Side-chain replacements in a nanobody designed against a coil containing protein

The target was a coil containing protein from unclassified Caudoviricetes.

Target sequence: MSNITIKEEFLAGTSFKAAITEARDLSRRMSVAYVEFQFNGVTCNIGQDADLFLAEEDYRDGATRITYA

Starting nanobody, numbered sequentially and not by an antibody scheme: QVQLVESGGGSVQAGGSLRLSCAASGKTFSRYERGWFRQAPGKEREGVAALTSNGGSTYYADSVKGRFTVSLDNAKNTVYLQMNSLKPEDTALYYCAAGSPGLAELLSVEFVNYWGQGTQVTVSA

In silico complex, binder last:
Amino acid sequence: MSNITIKEEFLAGTSFKAAITEARDLSRRMSVAYVEFQFNGVTCNIGQDADLFLAEEDYRDGATRITYA
Amino acid sequence: QVQLVESGGGSVQAGGSLRLSCAASGKTFSRYERGWFRQAPGKEREGVAALTSNGGSTYYADSVKGRFTVSLDNAKNTVYLQMNSLKPEDTALYYCAAGSPGLAELLSVEFVNYWGQGTQVTVSA
């Protein structure tokens, strides 16, 4: 697995669930450690085996940064 | 709402001890790594001590090894930092943190999902 992070930007109207799902899939396709994106001011870093359930829970619970590998 | 609330900060002379507590509410943190970070004026926030979600492994910054002990009471959803042999360079705002796997081993802010508001520790010579 590469130690590289790809930065991504999602179209307006994208749901958080859709964003983290695409980020995980992109991290797998590109074999990178993380896909990084901003979502409503929250910095997200999502990797190939990220726990998307916890990521979504953290978003709902007001986490200021969401990182899952 | 989810809150991490630190307590136990204060002023102490060099050589003294303090015990910090961080009570969490609004969610169960049993699947999260927990720890302490600190920030002195003009410096970056740095990791101090942390433990894995089950408390099985603990990690410390080199500057505090042997003097500080992190511990966890999962039943109370509370993490502690016992600080002994305090030095003036330990003066900082101490933050409770909860985050994803990697937080404890790397002591890195990148893995912190939730922060407390901080409690001041001041160590005078």

The effect of each replacement was inferred from how favorable the predicted interface looked, so structures and outcomes alike were computed rather than measured.

The first design put leucine in place of Val112, in the binder's CDR3 loop, and was expected to be a weaker binder than the start. Valine had only grazed the target's Arg65, and the leucine version could not be placed reliably on the target. So light a contact did not explain the loss. The starting sequence remained the working design, the one on which the next replacement was made.

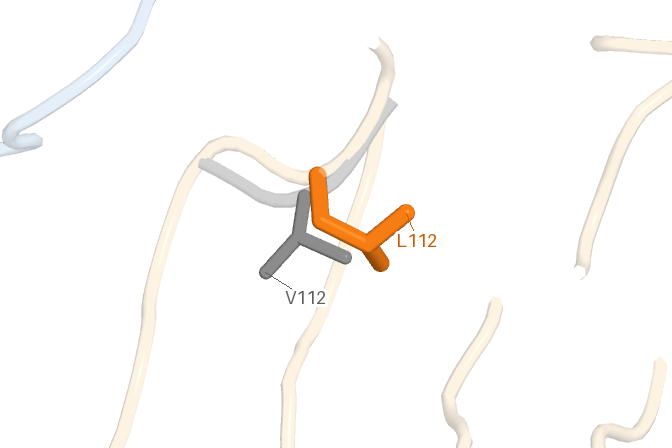
Leucine in place of Val112, with the old side chain gray and the new one orange; target residues are blue in close-ups, but none is near enough to appear here. Here and below, any dashes link polar atoms that lie close in one sampled model; the discussion ignores those that don't recur across predictions.

Histidine in place of Lys27, in the binder's CDR1, was predicted to be very harmful and was dropped. The lysine had formed salt bridges with Glu57, Asp58 and Asp61, an acidic patch on a target helix. No dependable structure emerged with histidine, but a shorter, mostly uncharged side chain would plausibly lose that attraction.

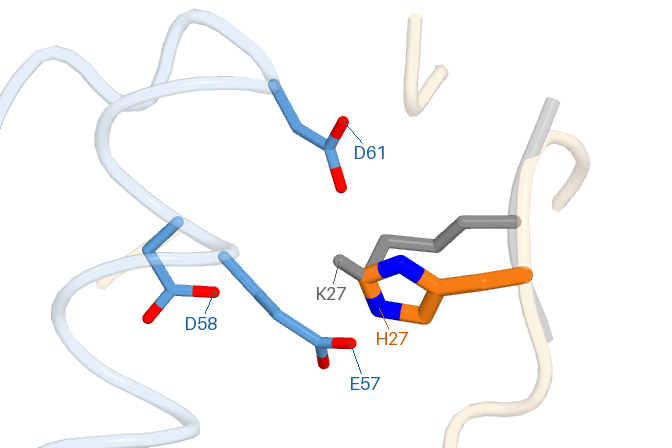
Histidine in place of Lys27, with the target's Glu57, Asp58 and Asp61.

With asparagine in place of Ser100, in CDR3, the nanobody was expected to be a weaker binder. Serine had hydrogen-bonded to the backbone of the target's Thr67 and rested against Tyr68, both on a strand. The new complex was too uncertain to read, though the larger amide may not have fitted so close to the target's main chain. Serine stayed.

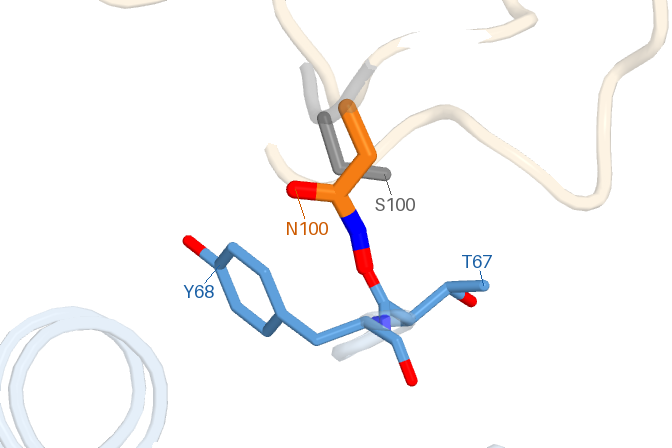
Asparagine in place of Ser100, with the target's Thr67 and Tyr68.

Histidine in place of Tyr32, in CDR1, was predicted to be helpful. Tyrosine had lain against the target's Asp58 and hydrogen-bonded to it; histidine did both and also touched Leu54 on the same helix. Elsewhere, the binder's Asn113 gained a hydrogen bond to the backbone of the target's Arg65, while losing its packing on that residue and its bond to Asp58. The smaller polar ring perhaps let both loops settle differently. This became the working design.

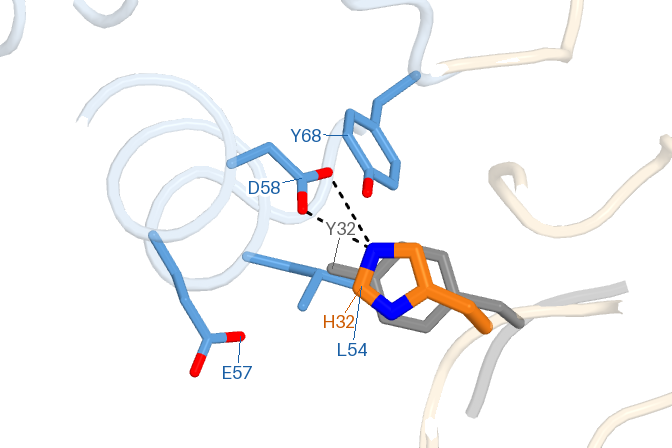
Histidine in place of Tyr32, with the target's Leu54, Glu57, Asp58 and Tyr68.

The next design had valine in place of the new His32 and was expected to be a much weaker binder. Its position on the target was unresolved. Valine's side chain could not have supplied the hydrogen bond that both tyrosine and histidine made to the target's Asp58, which suggested that the site favored a polar ring and not simply a smaller residue. Histidine was retained.

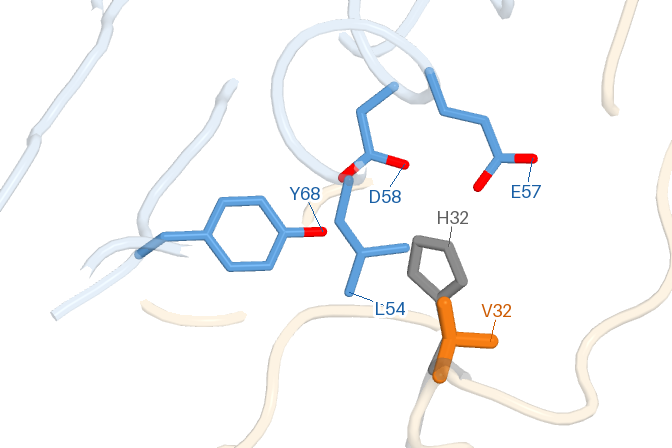
Valine in place of His32, with the target's Leu54, Glu57, Asp58 and Tyr68.

Valine in place of the binder's Ser100 was predicted to be very harmful, and it gave no trustworthy complex. It removed the hydroxyl that had bonded to the backbone of the target's Thr67 and added a branch close to the main chain. Either change could have mattered, and the replacement was discarded.

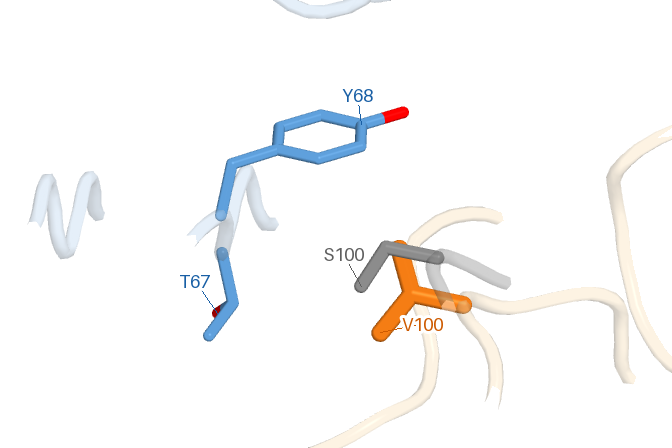
Valine in place of Ser100, with the target's Thr67 and Tyr68.

A design with histidine in place of Asn113, in CDR3, was expected to be a much stronger binder. Asparagine had bonded through its backbone to the target's Thr64 and through its side chain to the backbone of Arg65. Histidine kept the link to Thr64, lay along the target's Arg65, Ile66, Thr67 and Tyr68, and hydrogen-bonded to Asp58 and the backbone of Thr67. A flat ring with two nitrogens seemed well suited to bridging the target's helix and strand while filling the space between them. His113 joined His32 in the working design.

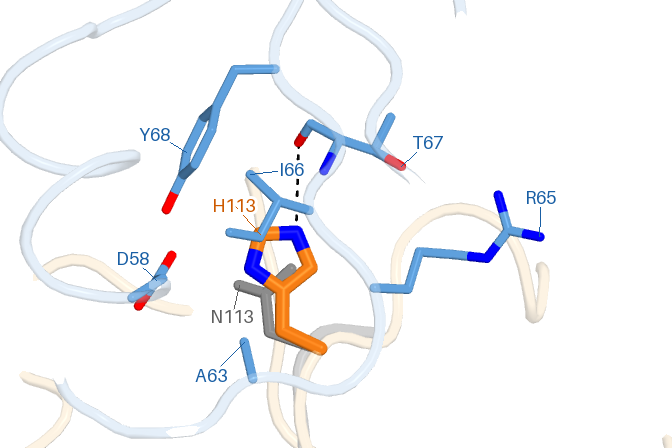
Histidine in place of Asn113, with the target's Asp58, Ala63, Arg65, Ile66, Thr67 and Tyr68.

Alanine in place of Glu110, also in CDR3, was predicted to be harmless, with no real gain. Glutamate had bonded to the target's Thr67 through its own backbone, and alanine's backbone bonded to both Thr67 and Arg65. Because the main chain made the contact, the acidic side chain was probably dispensable. The working design kept glutamate.

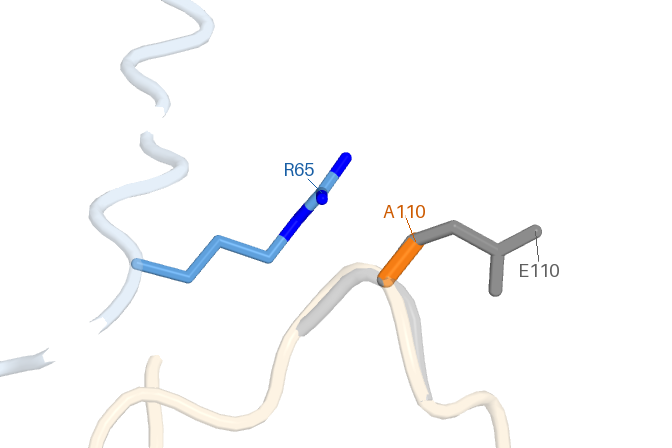
Alanine in place of Glu110, with the target's Arg65.

With glutamine in place of Ser100, the nanobody was expected to be a much weaker binder, and its placement was unreliable. Glutamine could form hydrogen bonds, but its long side chain probably overshot the short gap that serine had spanned to the backbone of the target's Thr67. The design was set aside.

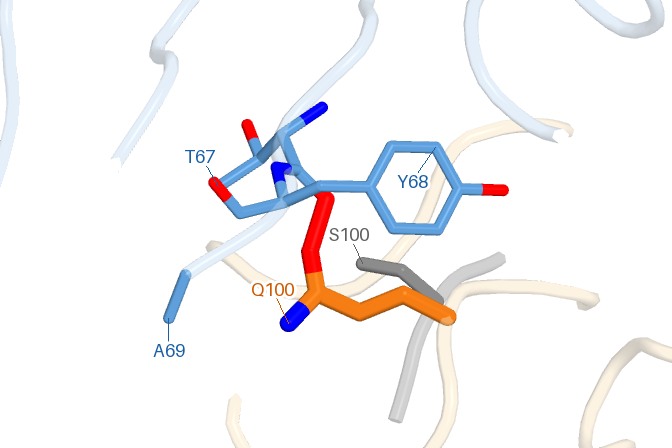
Glutamine in place of Ser100, with the target's Thr67, Tyr68 and Ala69.

Threonine in place of Phe111, in CDR3, was predicted to be very harmful. The phenyl ring had rested on the target's Thr67, whereas the short threonine hardly reached it. Covering this part of the strand apparently took a broad side chain, and phenylalanine stayed.

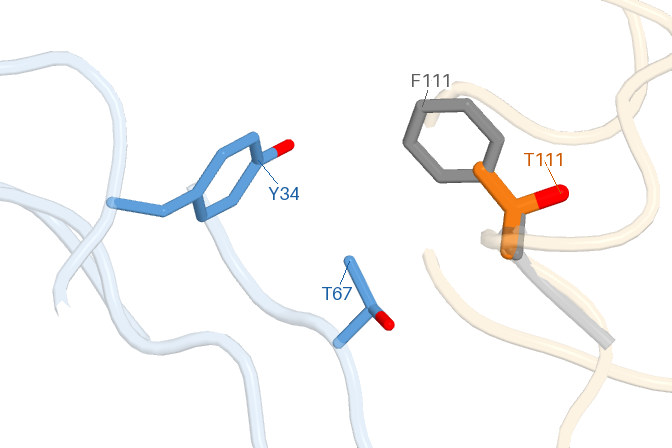
Threonine in place of Phe111, with the target's Tyr34 and Thr67.

Phenylalanine in place of Tyr114, in CDR3, was predicted to be helpful. Tyrosine had hydrogen-bonded to the target's Asp58 and pressed against Asp58, Asp61 and Ala63. Phenylalanine gave up that bond but kept the packing and extended it to Gly62, while the binder's His113 lost part of its backbone bonding to the target's Thr64. A better seat for the ring, where the target's helix ran into a loop, may have outweighed the lost bonds. Phe114 was carried into the working design.

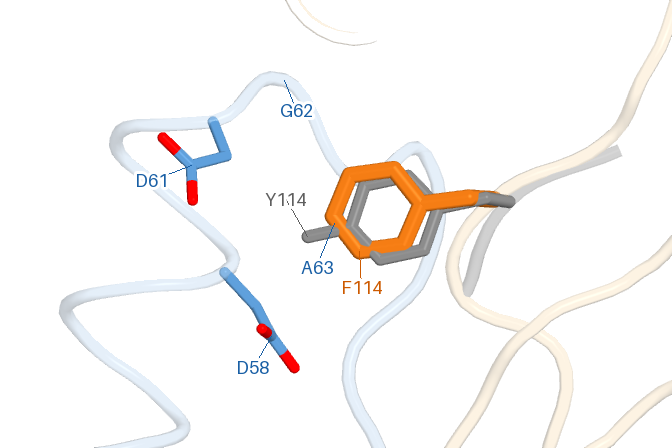
Phenylalanine in place of Tyr114, with the target's Asp58, Asp61, Gly62 and Ala63.

Alanine in place of the new Phe114 gave a design expected to be a much weaker binder, and it was not kept. No reliable arrangement of the two chains was found. A lone methyl group presumably could not cover the target's Asp58, Asp61, Gly62 and Ala63 as the ring had.

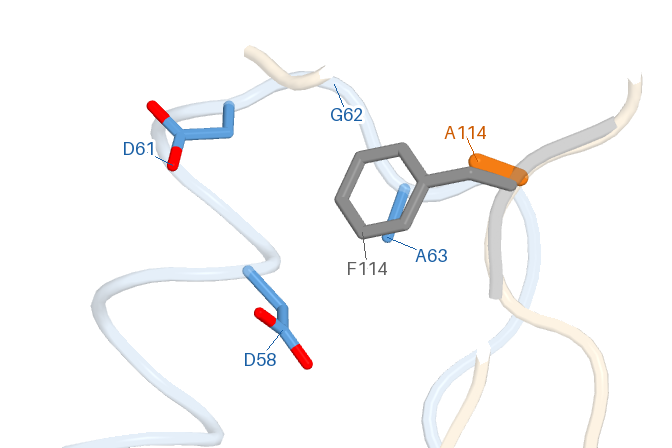
Alanine in place of Phe114, laid onto the earlier design's pose, with the target's Asp58, Asp61, Gly62 and Ala63.

Asparagine in place of the binder's Phe114 was predicted to be very harmful. It only brushed the target's Gly62 and Ala63 and no longer met Asp58 or Asp61, and the binder's His113 lost its packing against the target's Thr67. This hinted that the ring, which was retained, both covered the target and helped position its own neighbor.

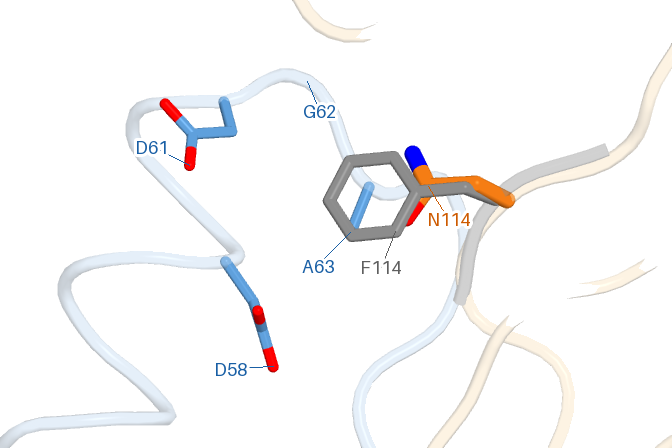
Asparagine in place of Phe114, with the target's Asp58, Asp61, Gly62 and Ala63.

Tyrosine in place of the binder's Phe111 was predicted to be harmless but no improvement. The ring still lay on the target's Thr67, and the added hydroxyl hydrogen-bonded to the target's Tyr34. That bond may have done little more than replace bonds to water, leaving the ring as the feature that mattered. The working design was unchanged.

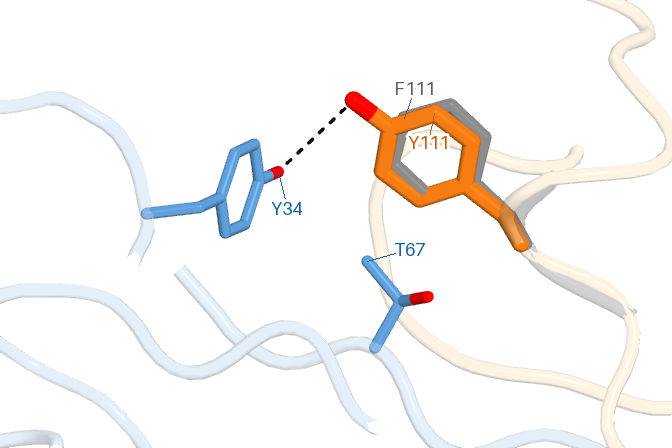
Tyrosine in place of Phe111, with the target's Tyr34 and Thr67.

A design with threonine in place of Ser100 was expected to be a much weaker binder. Threonine preserved serine's hydrogen bond to the backbone of the target's Thr67 and its contact with Tyr68, and even added packing against Thr67. However, the binder's Pro101 lost its contact with the target's Tyr68. The extra methyl group may have nudged the loop out of place, although the contacts only partly explained so large a loss. Serine was kept.

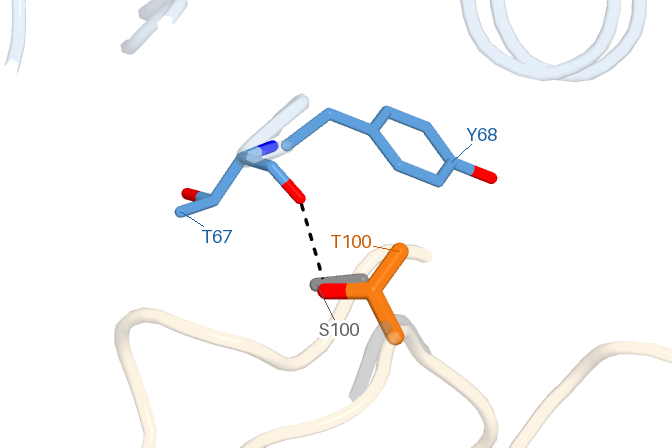
Threonine in place of Ser100, with the target's Thr67 and Tyr68.

Tyrosine in place of the binder's Lys27 was predicted to be harmful and was not adopted. Salt bridges to the target's Glu57, Asp58 and Asp61 gave way to a hydrogen bond with Glu57. Nearby, the binder's His32, which by then bonded to the target's Tyr68, lost that bond and regained contact with Leu54. As with histidine at position 27, a neutral ring seemed a poor substitute for a positive charge facing an acidic patch.

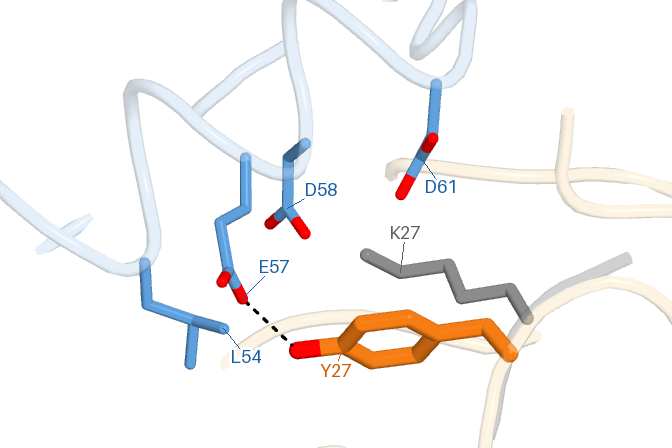
Tyrosine in place of Lys27, with the target's Leu54, Glu57, Asp58 and Asp61.

With leucine in place of Phe114, the nanobody was expected to be a much weaker binder. Leucine still met the target's Ala63 but lost the ring's contacts with Asp58, Asp61 and Gly62. Hydrophobic character alone therefore appeared insufficient, and the flat shape and reach of an aromatic ring probably mattered. Phenylalanine remained.

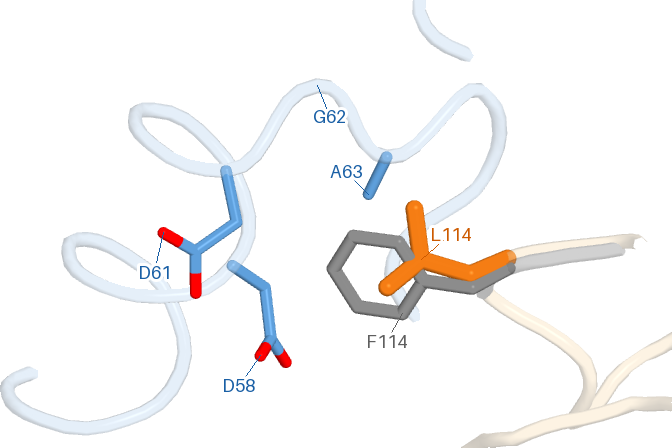
Leucine in place of Phe114, with the target's Asp58, Asp61, Gly62 and Ala63.

Glutamate in place of the binder's His113 was predicted to be very harmful and was rejected. It kept hydrogen bonds to the target's Thr64 and the backbone of Thr67, along with much of the packing. But where histidine had hydrogen-bonded to the target's Asp58, glutamate brought a negative charge up against another. Repulsion was the likely reason that an otherwise similar set of contacts fared so poorly.

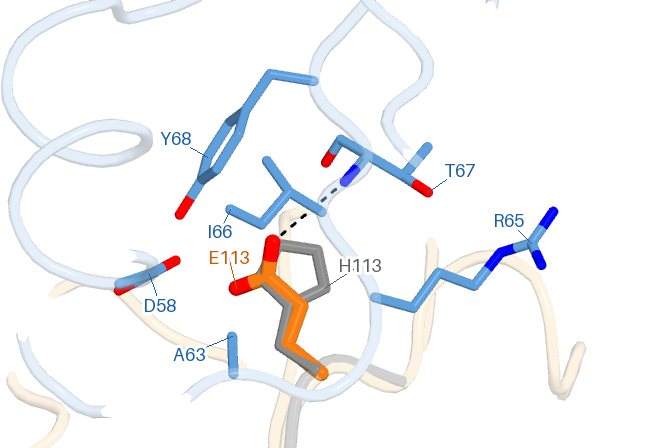
Glutamate in place of His113, with the target's Asp58, Ala63, Arg65, Ile66, Thr67 and Tyr68.

The best design overall carried histidine in place of Tyr32, histidine in place of Asn113 and phenylalanine in place of Tyr114. Its interface was modelled with confidence, and it was expected to be a much stronger binder than the start.

Final sequence: QVQLVESGGGSVQAGGSLRLSCAASGKTFSRHERGWFRQAPGKEREGVAALTSNGGSTYYADSVKGRFTVSLDNAKNTVYLQMNSLKPEDTALYYCAAGSPGLAELLSVEFVHFWGQGTQVTVSA

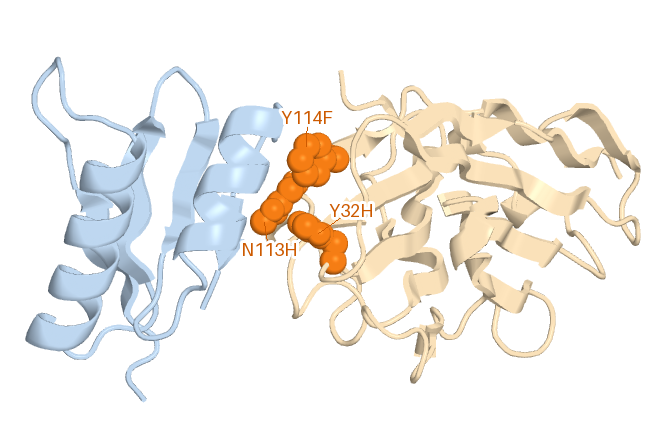
The whole final complex, with the target pale blue, the binder pale orange and the side chains that differ from the start as orange spheres.

Along the target's acidic helix, the predictions favored a binder offering positive charge and hydrogen-bond donors from CDR1. That meant lysine at position 27, facing the target's Glu57, Asp58 and Asp61, and a polar ring at position 32, preferably histidine, bonding to Asp58. The binder's Arg31 also paired with the target's Asp51, and the binder's Val2 touched the target's Asp61, but neither position was varied.

In CDR3, the predictions favored histidine at position 113 to bridge the target's Asp58 and the neighboring strand, the replacement with the largest predicted gain. They favored aromatic rings near it: phenylalanine or tyrosine at 111, over the target's Thr67, and phenylalanine ahead of tyrosine at 114, over the end of the helix. Position 100 did best with a small serine bonding to the strand's backbone, and 112 with valine over leucine, while 110 made its contact through the main chain and tolerated alanine.

The predictions disfavored removing the charge at binder position 27, putting valine at 32, enlarging the side chain at 100, giving up the ring at 111 or 114, and placing an acid at 113 beside the target's Asp58.